Tuning a minibinder against a bacterial DUF433 protein

The target was a DUF433 domain-containing protein from bacteria, possibly just one domain of the full protein.

Target sequence: MEWRTYISADQNVLLGKPTVKGTRISVEHIIGLLAQGWTEKQILENHPRLTKESLQAVFSYIQECLKDGLLYSNA

The site combined largely nonpolar helical surfaces with neighboring loops, and the binder facing it was a 79-residue helical miniprotein.

Starting design: SRNREFLKQVLKAEGFMLYEEEGSEDPEKYKRALRRFLKRSGVAKYYSEEELEELVEEAVSEVLARIRARKAAAKKAQQ

A model of the two together, with the target as the first chain:
């Protein structure tokens, strides 16, 4: 999954935190919702700018961060 | 630590997504899938096997408890 199409870090958006491109929705926020048991359907219904592909990209991005030992560089 | 807690959040997210696909409430299916996920992710370089197994067990327990609670609440709301 090519997550770079969907995920960006822009200094003008949430001070450079990873977000879904073109939105102010952070990767961290989405993972938190999923960890609380939100379904893909619930997330998409409450975040109309997100797509199924952008959610898949979030998880692909996280998997790559885990592989590199860069867990959530948001300090 | 913060990294441990967020790793558990990632495991829980993976567990809920597996539930969306399979609908199973068998704890062993989730444990096997999450162990495979952790192995593929390469986090074993940063965590002991004992800590990773503890995280898997915690995540599976919390996911299944939440699913069961959600089902109970949905059943009550239909009354």
């Amino acid at each position: 999954m090519e997550w770079r199409t969907y995920i960006s870090a822009d200094q003008n958006v949430l001070l450079g935190k990873p977000t879904v491109k073109g939105t102010r929705i952070s990767v961290e926020h989405i993972i938190g919702l999923l960890a609380q048991g939100w379904t893909e359907k619930q997330i998409l219904e409450n975040h109309p700018r997100l797509t199924k592909e952008s959610l898949q990209a979030v998880f692909s991005y996280i998997q790559e961060c885990l592989k590199d030992g860069l867990l959530y560089s948001n300090a | 630590s913060r990294n441990r807690e967020f790793l558990k959040q990632v495991l829980k997210a993976e567990g809920f997504m597996l539930y969306e696909e399979e609908g199973s409430e068998d704890p062993e299916k989730y444990k096997r899938a999450l162990r495979r996920f952790l192995k593929r992710s390469g986090v074993a370089k940063y965590y002991s096997e004992e800590e990773l197994e503890e995280l898997v067990e915690e995540a599976v327990s919390e996911v299944l408890a939440r699913i069961r609670a959600r089902k109970a609440a949905a059943k009550k709301a239909q009354q």

At the start, the binder's first helix lay across target residues including Ile31, Ala35, Phe59 and Ile62. Its second helix met the target around Gln63 and Leu66, while its third reached the backbone of Gln36 and Gly37. All structures and binding changes here came from computer predictions, not laboratory measurements. Each trial altered the best design so far, called the template.

1. Lysine went in place of Arg66 in the binder's third helix, and computed binding went up. The arginine had donated a hydrogen bond to the backbone of target Gln36, whereas the shorter lysine only grazed that residue. Elsewhere, binder Asn3 gained a contact with target Tyr72. These contacts did not readily explain the gain. Lys66 became part of the template.

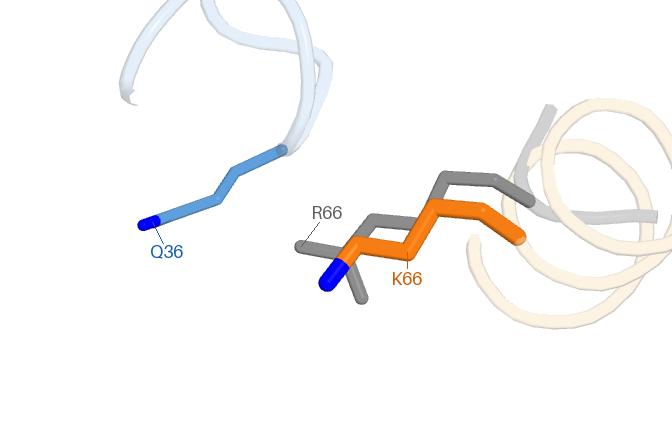
Lysine (orange) in place of binder Arg66 (gray), with target Gln36 in blue. The close-ups each come from a single predicted structure, whose polar contacts are dashed; the text goes by what most predictions agree on, which may be fewer bonds.

2. Isoleucine in place of Glu20, in the binder's first helix, was predicted to weaken binding. The glutamate had only brushed target Thr39, while isoleucine rested against it, and binder Arg2 and Tyr47 picked up contacts with target Ala75 and Tyr72, respectively. The extra contact did not help, perhaps because this position at the edge of the site suited a polar side chain. The template kept Glu20.

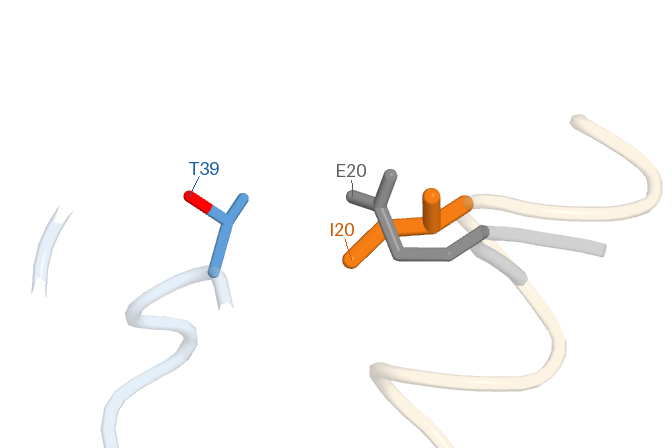
Isoleucine in place of binder Glu20, shown with target Thr39.

3. Valine in place of Ser41, in the binder's second helix, was computed to be favorable. Serine had touched target Leu66 and shared a backbone hydrogen bond with Lys67. Valine lost that bond but lay against both Gln63 and Leu66. Binder Leu7 and Val10 also closed on target Leu66 as binder Phe37 drew away from it. A small nonpolar side chain probably matched this leucine-centered patch better than a hydroxyl did. Val41 was carried forward.

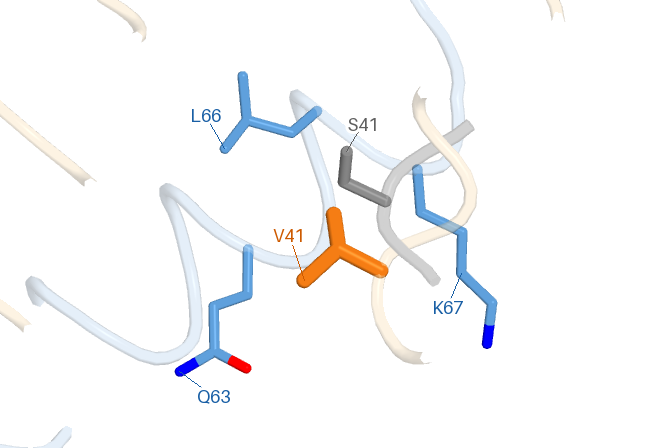
Valine in place of binder Ser41, with target Gln63, Leu66 and Lys67.

4. The binder received tyrosine in place of Glu14 in its first helix and alanine in place of Val43 in the loop after its second. Computed binding went up sharply. Tyr14 met target Phe59 as glutamate had, but offered it an aromatic ring instead of a charge. Val43 had touched target Leu66, whereas Ala43 touched Tyr72. The binder's N-terminus also formed backbone hydrogen bonds, from Ser1 to target Asn74 and from Asn3 to target Tyr72. Any of these might have helped, and neither change was tested alone. Both entered the template.

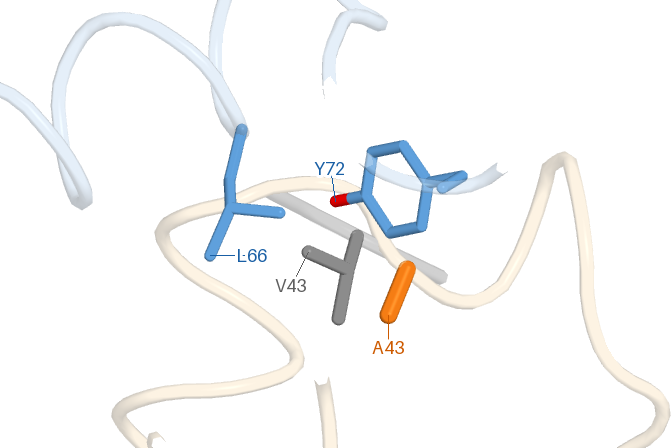
Alanine in place of binder Val43, with target Leu66 and Tyr72.

5. With threonine in place of Val41 in the binder's second helix, computed binding went down. Threonine, similar in shape but carrying a hydroxyl, kept the contacts with target Leu66 and Lys67 and still hydrogen-bonded to Tyr72, which it now also leaned against. However, the backbone bonds from the binder's N-terminus to target Tyr72 and Asn74 disappeared. As with serine, polarity seemed a poorer match for this patch. Val41 stayed.

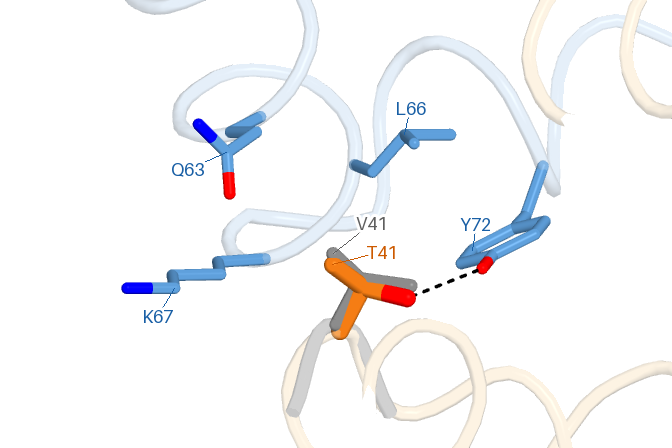
Threonine in place of binder Val41, with target Gln63, Leu66, Lys67 and Tyr72.

6. Tyrosine in place of Phe16 in the binder's first helix, together with threonine in place of Val41, was predicted to weaken binding greatly. Tyr16 covered target Ala35, Gln36 and Gly37 just as phenylalanine had. Thr41 behaved as before, and the N-terminal backbone pairing was again lost. Since the drop exceeded that for threonine alone, the tyrosine probably added a cost, perhaps by partly shielding its hydroxyl from water. Neither change was kept.

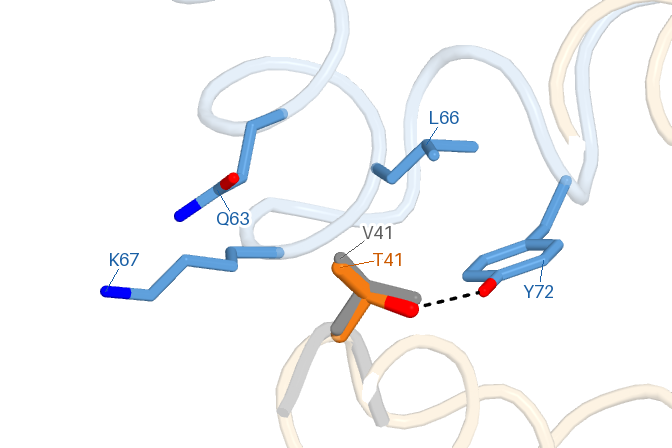
Threonine in place of binder Val41, near target Leu66, Lys67 and Tyr72.

7. Leucine in place of Phe37, in the binder's second helix, was computed to be strongly unfavorable. The phenylalanine ring had spanned target Phe59, Gln63 and Leu66, but leucine reached only Gln63, and the N-terminal backbone bonds were lost too. Being hydrophobic was apparently not enough: the position seemed to need the breadth of a ring to bridge the target's nonpolar side chains. The template retained Phe37.

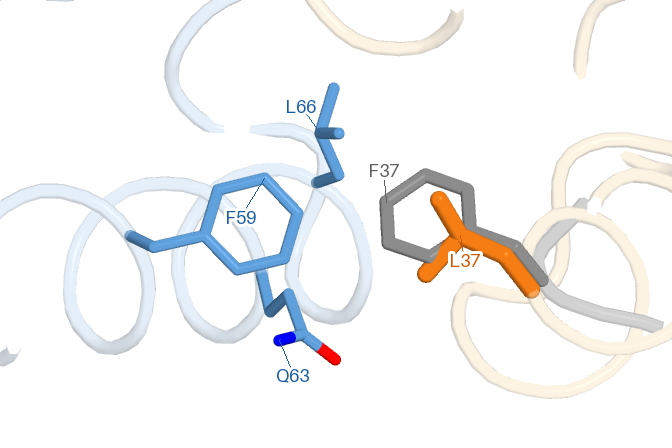
Leucine in place of binder Phe37, with target Phe59, Gln63 and Leu66.

8. The binder's second helix took aspartate in place of Arg40 and threonine in place of Val41, and computed binding went down. Arginine had skimmed target Gln63 and Lys67, while aspartate skimmed only Lys67. Thr41 again settled against target Tyr72, and the N-terminal pairing came apart. The result resembled that for threonine alone, suggesting that aspartate contributed little. The template was unchanged.

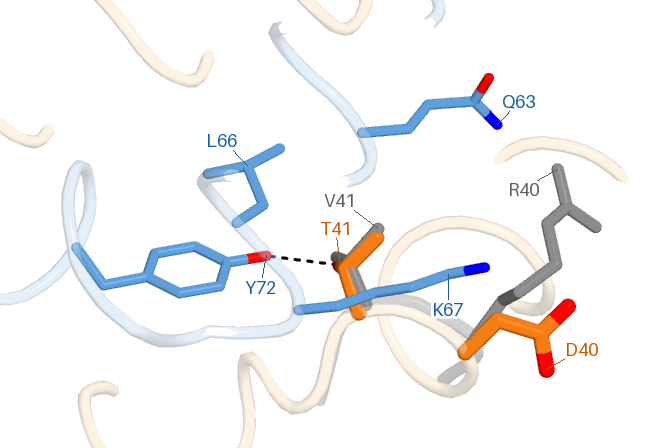
Aspartate and threonine in place of binder Arg40 and Val41, with target Gln63, Leu66, Lys67 and Tyr72.

9. Methionine went in place of Phe37 in the binder's second helix, and phenylalanine in place of Tyr46 in the following loop. Computed binding went down steeply. Methionine gave up the ring's contacts, keeping only a faint touch on target Leu66. Phe46 stayed on target Gly69 but traded Tyr72 for Asp68, and the N-terminal backbone bonds vanished. Given trial 7, losing Phe37 was a plausible cause, though the two effects could not be separated. Both changes were dropped.

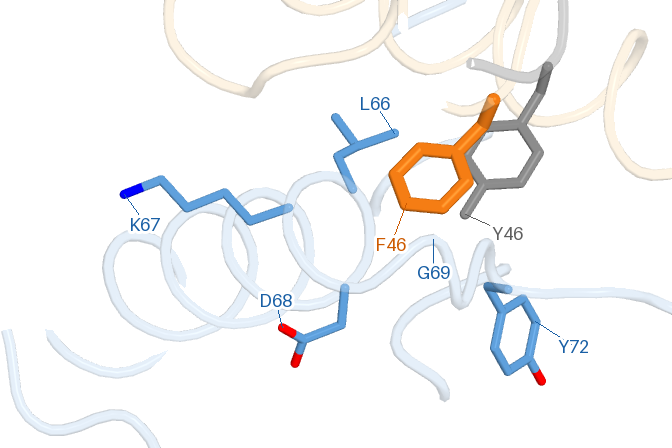
Phenylalanine in place of binder Tyr46, with target Asp68, Gly69 and Tyr72.

10. Tyrosine in place of Gln9 in the binder's first helix, combined with lysine in place of Val41 in its second, was computed to be highly unfavorable. Tyr9 sat on target Ala35, like glutamine. Lys41 remained against target Leu66 but shifted from Lys67 to Gln63, possibly because like charges repel. Binder Val10 lost target Phe59, and the N-terminal backbone pairing broke. Neither change could be blamed individually, and neither was adopted.

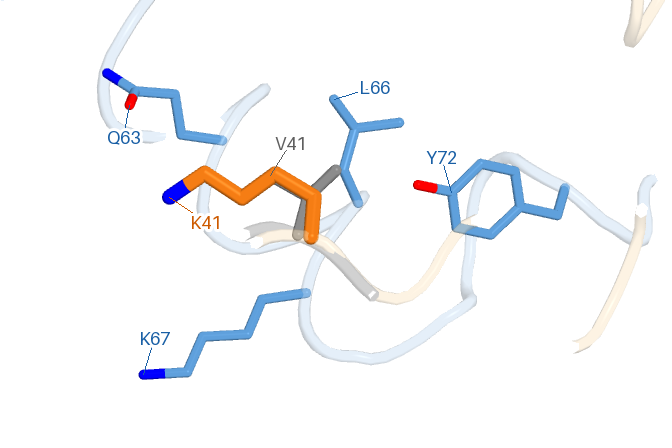
Lysine in place of binder Val41, with target Gln63, Leu66, Lys67 and Tyr72.

11. Leucine in place of Glu20 in the binder's first helix and valine in place of its loop residue Tyr46 were together predicted to weaken binding. Leucine lay against target Thr39, as glutamate did in this template. The smaller Val46 kept target Tyr72 but no longer reached Gly69, and the N-terminal backbone pairing was lost. The result echoed the nonpolar change in trial 2, although reduced loop coverage might equally have mattered. The template stood.

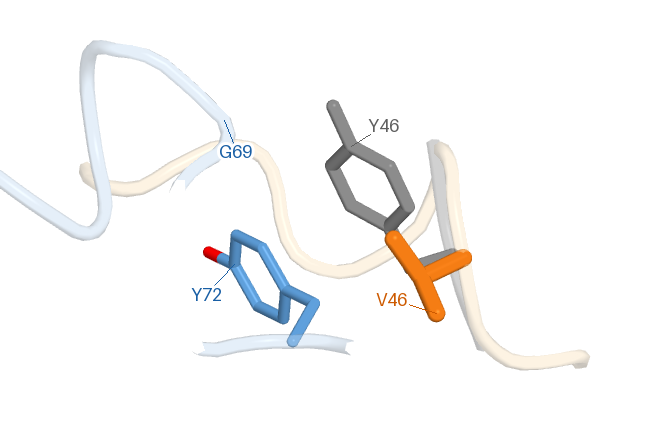
Valine in place of binder Tyr46, with target Gly69 and Tyr72.

12. With lysine in place of Arg2 near the binder's N-terminus, computed binding stayed about the same. Both positively charged residues made only glancing contact with target Tyr72, Ser73 and Asn74, which probably made them interchangeable. Binder Ser1 lost a hydrogen bond to target Asn74, but the backbone pairing survived. The template kept Arg2.

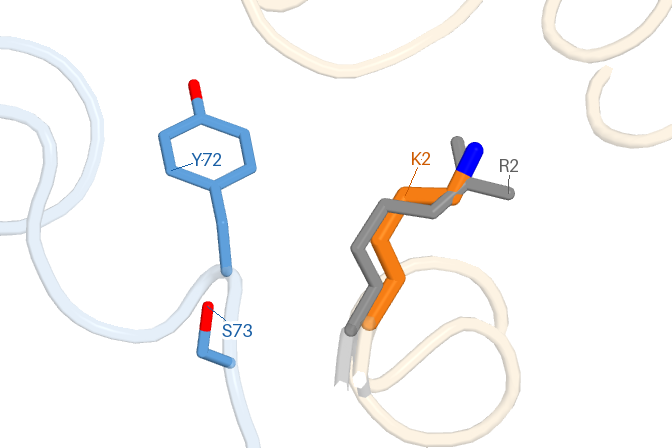
Lysine in place of binder Arg2, with target Tyr72 and Ser73.

13. Glutamate in place of Gln9 in the binder's first helix, along with valine in place of Arg40 in its second, was computed to be unfavorable. Glu9 still rested on target Ala35, and Val40 remained at the fringe of target Gln63 and Lys67. The N-terminal backbone bonds were lost. A charge beside nonpolar Ala35 may have been costly, but the local contacts gave no clear explanation. Neither change went forward.

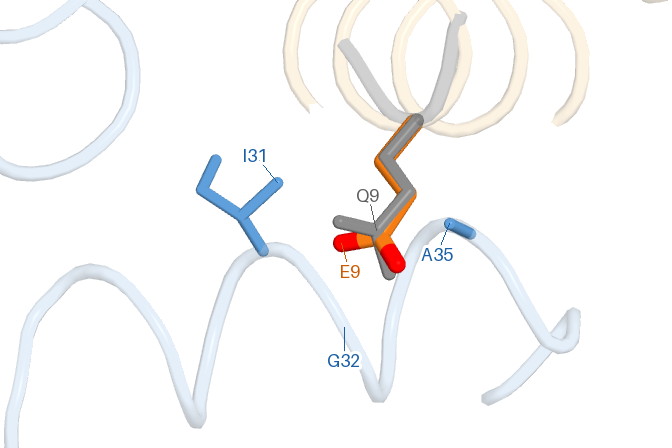
Glutamate in place of binder Gln9, with target Ile31, Gly32 and Ala35.

14. Aspartate in place of Arg40, alone in the binder's second helix, left computed binding essentially unchanged. A light touch on target Gln63 disappeared, while that on Lys67 remained. Tolerating a charge reversal suggested that this position contributed little, and pointed further to threonine as the cause of the drop in trial 8. Arg40 remained in the template.

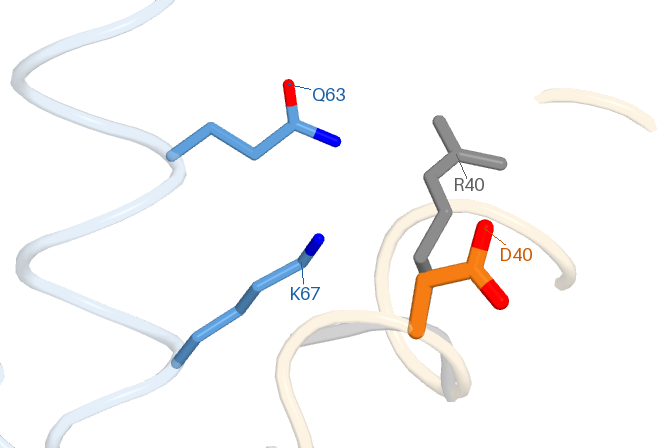
Aspartate in place of binder Arg40, with target Gln63 and Lys67.

15. When methionine went in place of Val10 in the binder's first helix, computed binding went down. Methionine kept valine's contacts with target Phe59 and Ile62 and extended to Ile31, while binder Phe6 lost its own contact with Ile31. The longer side chain may have crowded its neighbor in an already filled space. A new hydrogen bond from binder Glu20 to the backbone of target Glu40 did not compensate, and Val10 stayed.

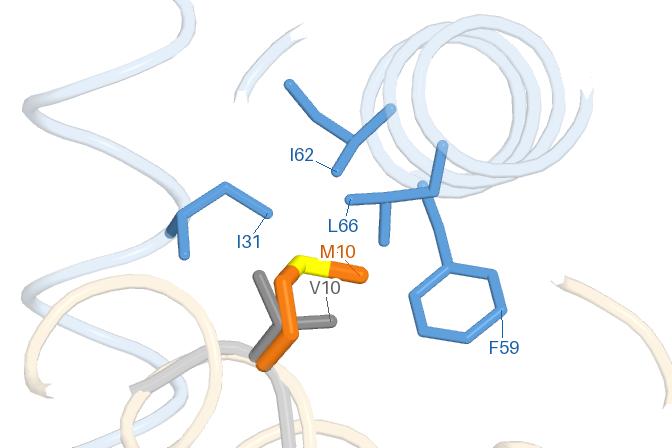
Methionine in place of binder Val10, with target Ile31, Phe59, Ile62 and Leu66.

16. Leucine in place of Phe16, in the binder's first helix, was predicted to weaken binding. Phenylalanine had covered target Ala35, Gln36 and Gly37, whereas leucine touched only Ala35. Binder Ala13 and Met17 gained contacts, but binder Val10 and Phe37 both lost target Phe59. A flat ring probably suited the shallow surface around alanine and glycine better than a branched chain. The template retained Phe16.

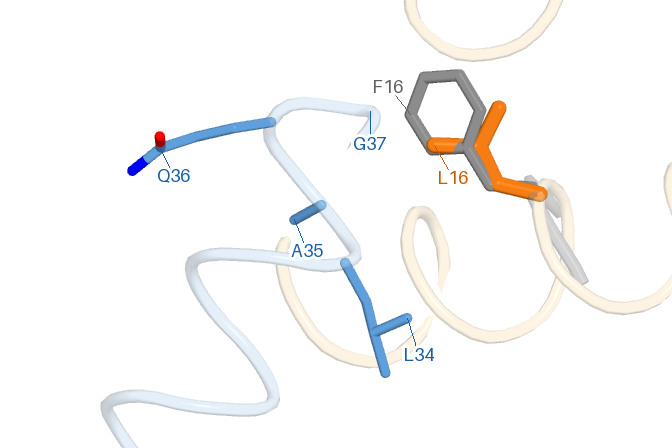
Leucine in place of binder Phe16, with target Leu34, Ala35, Gln36 and Gly37.

The best design overall was the template from trial 4, carrying Tyr14, Val41, Ala43 and Lys66. Its computed binding was far better than that of the starting design, and its interface was predicted with confidence.

Final design: SRNREFLKQVLKAYGFMLYEEEGSEDPEKYKRALRRFLKRVGAAKYYSEEELEELVEEAVSEVLAKIRARKAAAKKAQQ

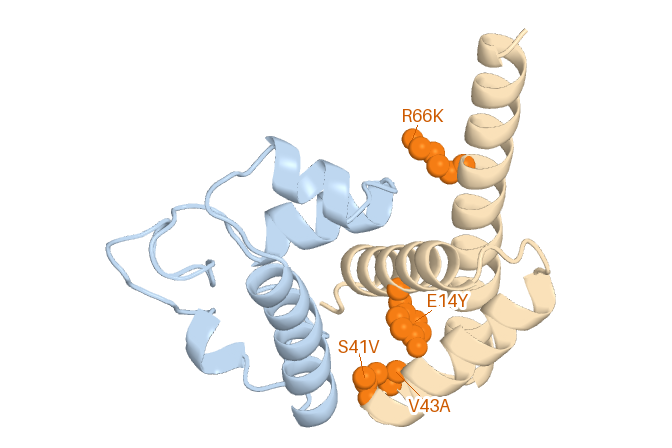
The final complex, with the target in pale blue, the binder in pale orange and the side chains that differ from the start as orange spheres.

Against this target, the predictions favored closely fitted hydrophobic packing over Ile31, Phe59, Ile62 and Leu66. On the binder, that meant a broad phenylalanine at position 37, a compact valine at 10 beside Phe6, and a small nonpolar valine at 41. Phenylalanine was also preferred at binder position 16, covering the target from Ala35 to Gly37. Binder Tyr14 and Ala43 were favored as a pair, and came with backbone pairing between the binder's N-terminus and target Tyr72 and Asn74. That pairing was missing from many poorer variants, though keeping it did not guarantee a good result.

Binder positions 2 and 40 tolerated the single changes tried, and lysine was preferred to arginine at 66 for no obvious reason. The predictions argued against removing the ring at binder position 16 or 37, lengthening the side chain at 10, placing a polar group at 41 and, more tentatively, adding a hydroxyl at 16 or making position 20 hydrophobic.